Mutating a nanobody against YabP

The target was sporulation protein YabP from Eubacterium.

Target sequence: MENTNHSITIDNREKFNASGIIDILSFDEETIVAQTNNGILIIRGSNLHISSLNLDKGILTADGNISGINYDNESTSKGGLLGRLFR

Starting nanobody, numbered sequentially along the chain: QVQLVESGGGLVQAGGSLRLSCVVSGSVSDINYEGWYRQAPGKQRELVAAINSDGTLLYVDSVKGRFTISKDNAKKTVYLQMNSLKPEDTADYFCNLRLRSTLGGRVWGQGTQVTVSS

Predicted starting complex, target first:
């Protein structure tokens, strides 16, 4: 729990593992939106599936076809990608 | 104010089934997704299953094929049907909601205990 840095690894654009996850804000088969300790992480793709999530450790694993990774700062959340994803 | 009340937990033998219910009370709109988490003794809370507002289902790998999440909007109730139970499924099961309107809007129930004996 101490010093939980956000990081992400992506294997073959099919699997990703992330640390520093505070919460999952939204999910479907094309988009996963996660709150991290360093911004909002947006994972785009197809057939996305969360395979495990431990909110106490802040660890997320997922798989599918990954096409993009974006970050959105909370200071711009009203006008940024988060605003377009959360109506 | 929103409250979640779980029920349906208990003691069951391995291979058996249980159906958990989570009744949502209070004025609730704009739910992004609803789900179940569990916490085994000495372990951390982990996701089990979730259903989003579009009806997309999520199951973690350890329960896929054995557990089914569903909801009854008229009763404001979320269910978790647990089949082929294993001792590893022993845990406190918590219902929760993730609200769409706020970045920090998650609501937890108090939990219901499931014990699977061999």
């Amino acid at each position: 729990m101490e010093n939980t840095n956000h990081s992400i690894t992506i294997d073959n654009r099919e699997k990703f593992n992330a640390s520093g996850i505070i919460d999952i804000l939204s999910f479907d088969e094309e988009t996963i939106v996660a709150q991290t300790n360093n911004g909002i992480l947006i994972i785009r793709g197809s057939n996305l599936h969360i395979s495990s999530l431990n909110l106490d450790k802040g660890i997320l694993t997922a798989d599918g076809n990954i096409s993009g990774i974006n970050y959105d700062n909370e200071s711009t959340s009203k006008g940024g990608l988060l605003g377009r994803l959360f109506r | 104010q929103v409250q979640l009340v779980e029920s349906g937990g208990g003691l069951v033998q391995a291979g058996g089934s249980l159906r958990l219910s989570c009744v949502v009370s209070g004025s609730v709109s704009d739910i992004n997704y609803e789900g179940w988490y569990r916490q085994a003794p000495g372990k951390q809370r982990e996701l089990v299953a979730a259903i989003n507002s579009d009806g997309t289902l999520l199951y973690v790998d350890s329960v896929k094929g054995r557990f089914t999440i569903s909801k009854d909007n008229a009763k404001k109730t979320v269910y978790l049907q647990m089949n082929s139970l294993k001792p590893e499924d022993t845990a406190d099961y918590f219902c929760n909601l993730r609200l769409r309107s706020t970045l920090g809007g998650r609501v937890w129930g108090q939990g219901t205990q499931v014990t699977v004996s061999s």

All the structures here were modeled, so every effect on binding is a prediction and not a measurement.

The first mutant carried N52I, in the nanobody's CDR2, and it was predicted to bind far more weakly than the starting design, our baseline. N52 had rested against the target's F27 and hydrogen-bonded to its backbone. With isoleucine, the model could not place the nanobody with any certainty. An isoleucine side chain cannot make that bond, which may explain the loss.

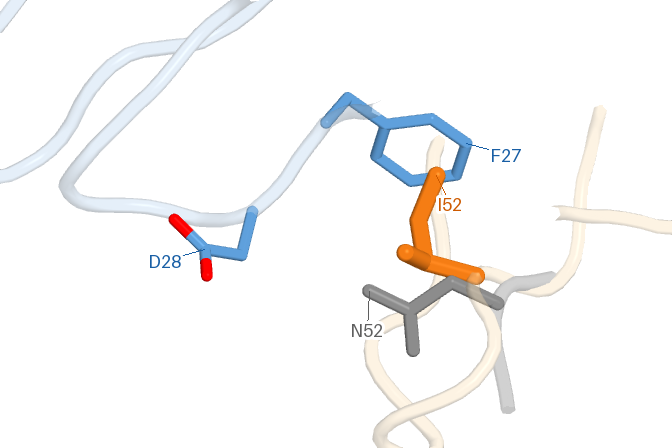
N52I near the target's F27 and D28, overlaid on the earlier pose, with the old side chain gray, the new one orange and target residues blue. Each close-up shows one of several predicted models, with close polar atoms joined by dashes; only those that persist from model to model count as bonds in the text.

Y33F, in CDR1, gave weaker predicted binding than the baseline. The tyrosine had touched the target's I24 and F27 and hydrogen-bonded to the backbone of I24. Phenylalanine lay along L25, S26 and F27 without that bond. The nanobody also moved, and its R45 and L47 lost backbone hydrogen bonds to the target. The tyrosine hydroxyl probably helped hold the ring in place.

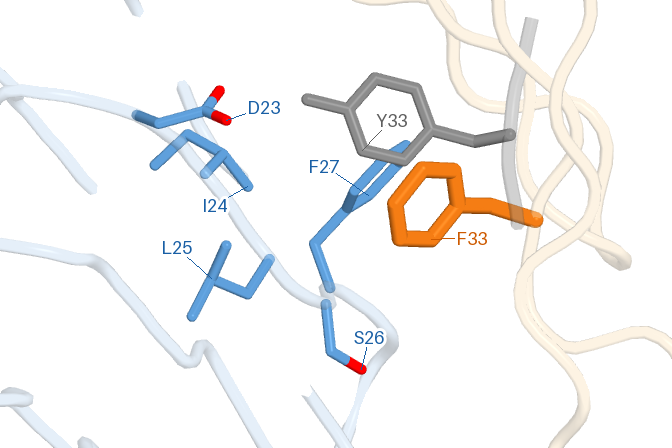
Y33F beside the target's D23 through F27.

With T56R, in CDR2, the nanobody was predicted to bind much more tightly. Threonine had simply leaned on the target's D28, whereas arginine reached E29 and formed a salt bridge. A long, positive side chain plausibly suited this acidic patch. The pose changed too, giving new hydrogen bonds from the nanobody's N32 to the target's S26 and from its Y37 to D23. This mutant became the baseline.

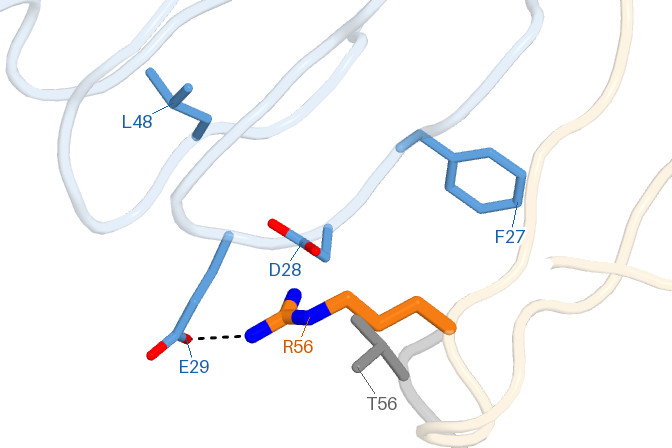
T56R with the target's F27, D28, E29 and L48.

Next came R98W, in CDR3, which was expected to bind more weakly than the new baseline. R98 had formed a salt bridge with the target's D23 and lain against L25. Tryptophan gave up both and touched L82 instead. Apparently that hydrophobic contact did not make up for the lost charge pair.

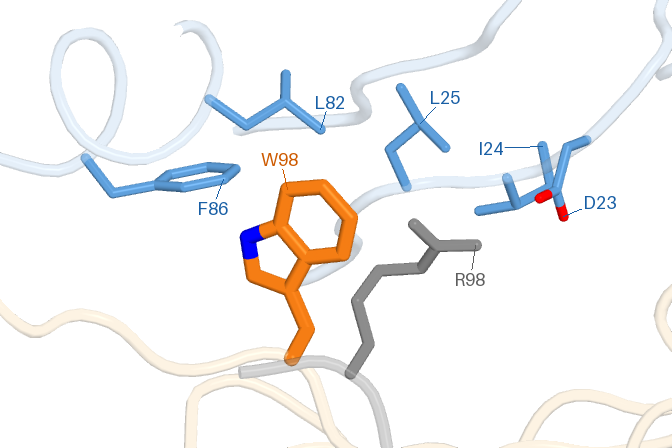
R98W with the target's D23, I24, L25, L82 and F86.

L58A in CDR2 and L103V in CDR3 were made together, and predicted binding fell sharply. The nanobody's L58 had nestled among the target's I24, F27, I50 and L53, but alanine reached only F27. L103 had met the target's helical residues L82 and F86, while valine found no lasting partner, and the pose moved. Both mutations trimmed hydrophobic contact, so we could not assign the loss to either.

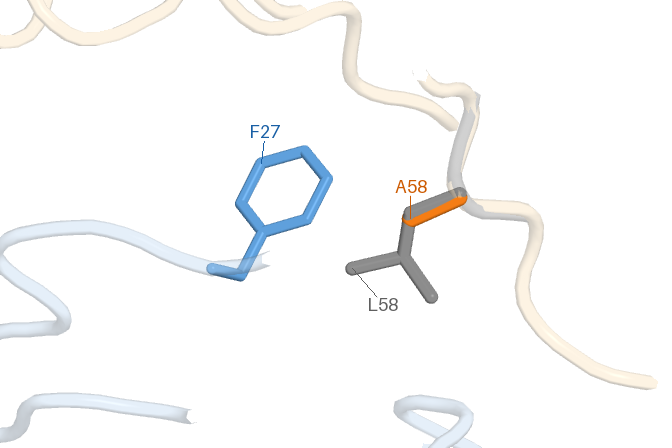
L58A near the target's F27, with the old binder overlaid on the new pose.

The N52D mutant was also predicted to bind far more weakly. Aspartate has almost the shape of asparagine, yet it only grazed the target's F27, the backbone hydrogen bond disappeared, and the nanobody shifted. Like isoleucine, charged aspartate cannot donate a hydrogen bond from its side chain, so the amide was probably what mattered. A negative charge near the target's D28 may have added to the cost.

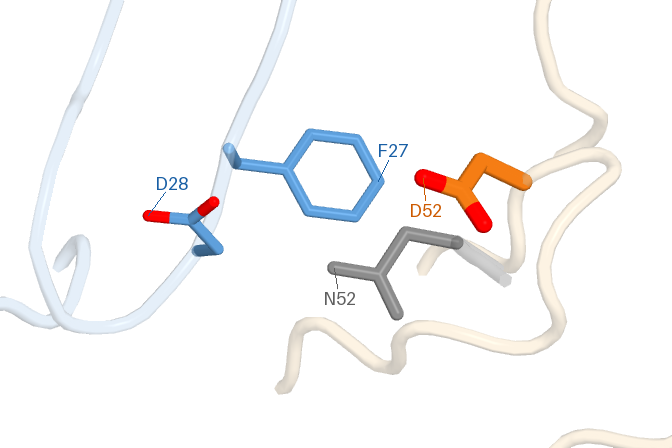
N52D beside the target's F27 and D28.

For Y59N, in CDR2, the prediction was much weaker binding. Tyrosine had only brushed the target's L53, and asparagine only brushed H49 and I50. The pose moved, taking the nanobody's Y37 off the target's D23 and its L47 off I24. The faint contacts at position 59 did not explain so large an effect, though the ring may have supported the nanobody's own structure.

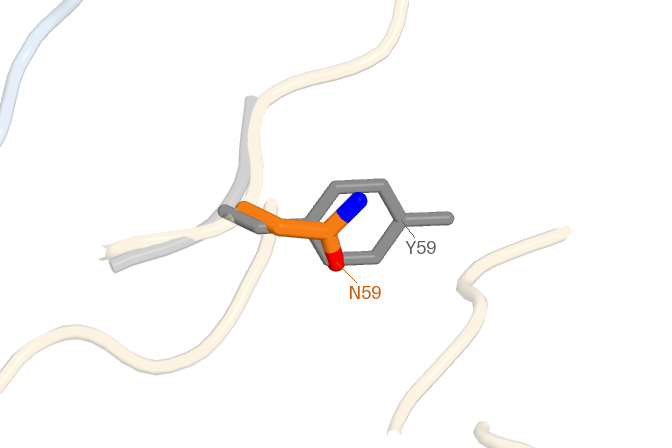
Y59N, with the old binder overlaid on the new pose and no target residue near enough to draw.

L58Q was predicted to bind more weakly than the baseline. Glutamine kept the leucine's contacts with the target's F27 and I50, added H49, and hydrogen-bonded to the backbone of L48 and I50. But it let go of I24 and L53, and in the altered pose the nanobody's N32 and Y37 lost their bonds to S26 and D23. The new polar contacts seemed an incomplete substitute for filling the hydrophobic patch.

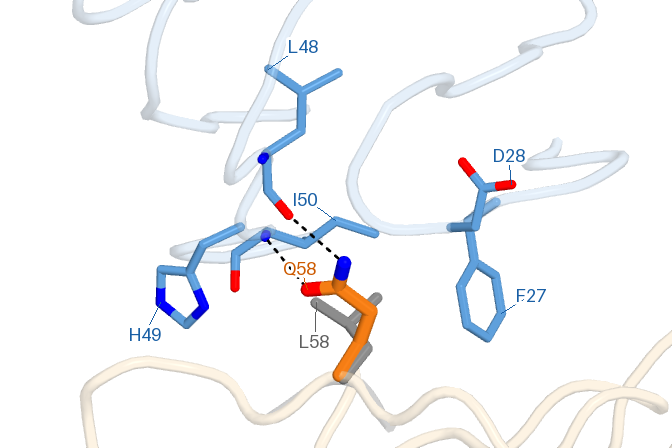
L58Q with the target's F27, D28, L48, H49 and I50, the old binder overlaid on the new pose.

Combining R56T with R98K made predicted binding far weaker. Lysine at 98 preserved both the salt bridge to the target's D23 and the contact with L25. Threonine at 56 returned to D28, giving up the bridge to E29, and the pose shifted. Since R56T undid the earlier gain, it was the likelier cause, although this mutant could not show whether lysine was harmless.

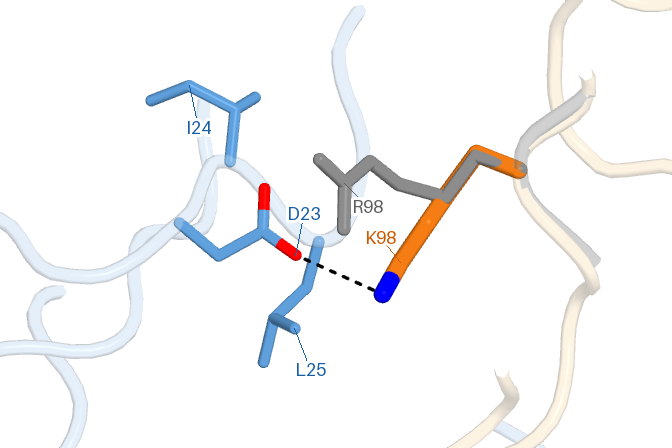
R98K with the target's D23, I24 and L25, the old binder overlaid on the new pose.

A mutant with L58R and Y59N was expected to bind much more weakly. Arginine left the target's I24, I50 and L53, lying instead along F27, D28 and E29 and hydrogen-bonding to the backbone of L48. The backbone of N59 bonded to the target's H49 in a rearranged pose. Y59N had been very costly alone, so the arginine's own effect remained unclear.

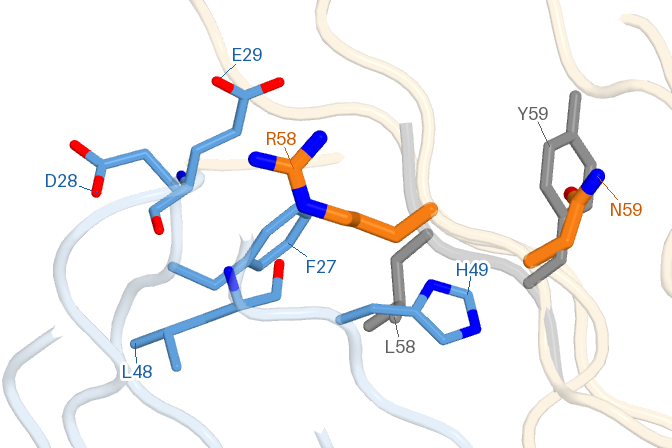
L58R and Y59N with the target's F27, D28, E29, L48 and H49, the old binder overlaid on the new pose.

L58H, on its own, brought a large drop in predicted binding. Histidine touched the target's F27 and H49 but lost I24, I50 and L53. The nanobody moved, and its N32 came away from the target's S26. Like glutamine, histidine is more polar than leucine and apparently fitted the patch poorly, here without glutamine's compensating backbone bonds.

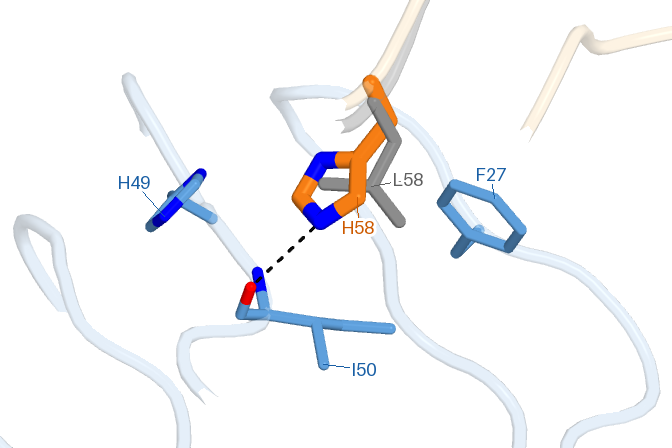
L58H with the target's F27, H49 and I50, the old binder overlaid on the new pose.

In CDR1, N32H was predicted to bind far more weakly. Histidine still touched and hydrogen-bonded to the target's S26, but it lacked asparagine's bond to the backbone of L25. Perhaps the small amide could engage a side chain and the backbone at once, where the bulkier ring could not.

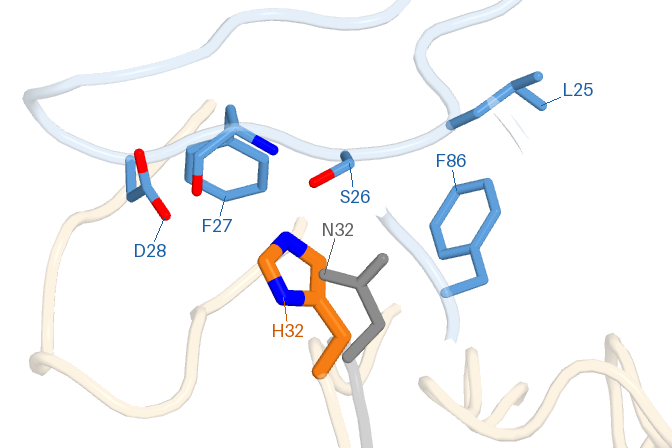
N32H with the target's L25 through D28 and F86.

The pair N52P and R100N left the nanobody with much weaker predicted binding. Proline stayed against the target's F27 but could not make the backbone hydrogen bond. In CDR3, R100 had lain against the target's F86, while the shorter asparagine made no consistent contact, and the pose changed. The result agreed with the other mutations at 52, but either change could have contributed.

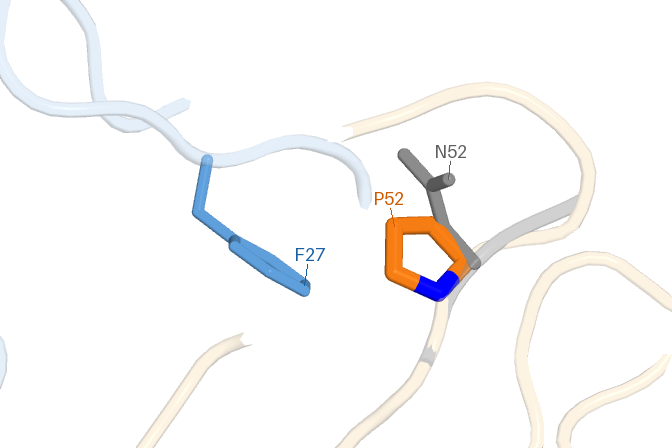
N52P near the target's F27, with the old binder overlaid on the new pose.

With L103T alone, the nanobody was predicted to bind much more weakly. Leucine had reached the target's L82 and F86, but threonine, like valine earlier, held on to neither. The nanobody shifted, and its L47 left the target's I24. Both replacements are shorter and branch close to the backbone, which suggested that this contact needed leucine's hydrophobic reach.

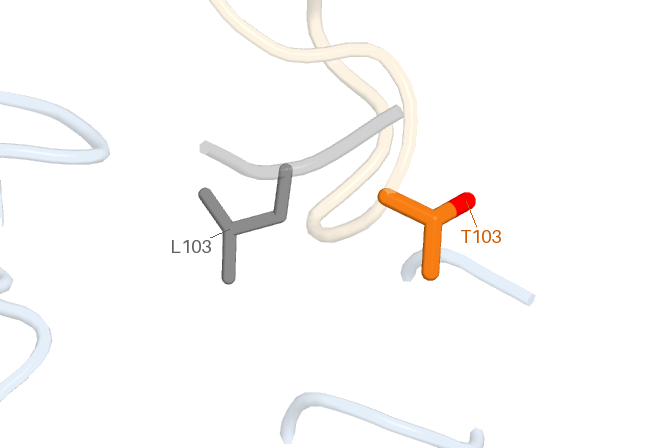
L103T, with the old binder overlaid on the new pose and no target residue near enough to draw.

L99Y and G104L, both in CDR3, were together predicted to bind more tightly. Neither position kept up a contact with the target, before or after. The gains appeared elsewhere: the nanobody's R100 formed a salt bridge with the target's D28, N32 hydrogen-bonded to the backbone of F27, and Y33 touched S26. The larger side chains may have reshaped or steadied the loop, but we could not separate their effects. Both were carried into the baseline.

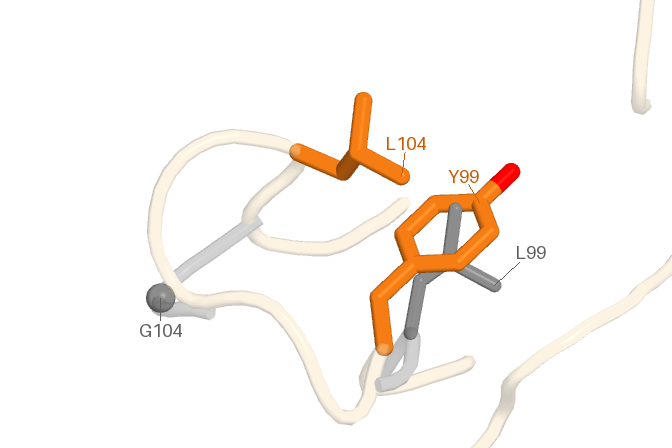
L99Y and G104L, with the old binder overlaid on the new pose and no target residue near enough to draw.

Against that baseline, I51V with L58T, both in CDR2, was expected to bind far more weakly. Position 51 only grazed the target's F27 with either side chain. Threonine at 58 kept F27 but lost I24, I50 and L53, and the nanobody's R100 lost its bridge to D28. The emptied hydrophobic patch was a plausible cause, although a contribution from I51V could not be excluded.

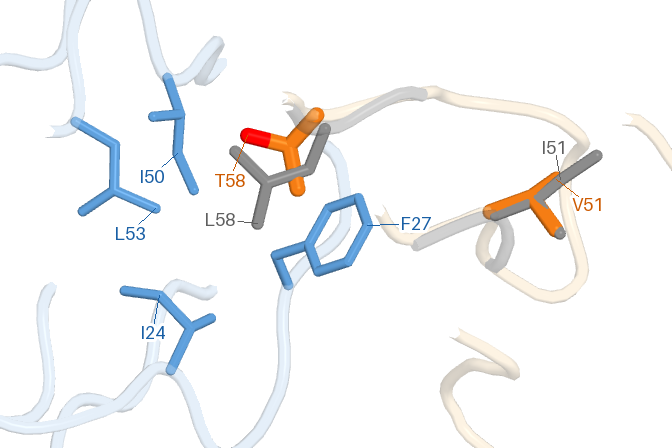
I51V and L58T with the target's I24, F27, I50 and L53.

The best design overall therefore carried T56R, L99Y and G104L. It was predicted to bind far more tightly than the starting nanobody, with a confidently modeled interface.

Final sequence: QVQLVESGGGLVQAGGSLRLSCVVSGSVSDINYEGWYRQAPGKQRELVAAINSDGRLLYVDSVKGRFTISKDNAKKTVYLQMNSLKPEDTADYFCNLRYRSTLLGRVWGQGTQVTVSS

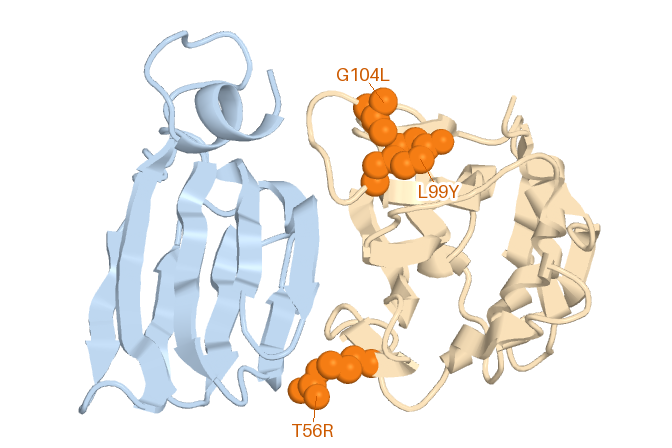
The final complex, with the target pale blue, the nanobody pale orange and the side chains that differ from the start as orange spheres.

So what did the predictions favor against YabP? They favored hydrophobic side chains with enough reach: the nanobody's L58 among the target's I24, F27, I50 and L53, and its L103 against F86. Along the target's strand from I24 to F27, they favored side chains that hydrogen-bond to the backbone, namely asparagine at nanobody positions 32 and 52 and tyrosine at 33.

They also favored positive charge facing the target's acidic residues, with the nanobody's R98 and R106 on D23 and R100 on D28. Arginine at 56 gave the large predicted gain, although its bridge to E29 was not evident in the final model. Y59, and Y99 with L104, were preferred despite making little direct contact. The changes to avoid, by these predictions, were smaller or more polar residues at 58 and 103, a bulky neutral residue at 98, and the loss of hydrogen bonds to the target's backbone at 32, 33 and 52.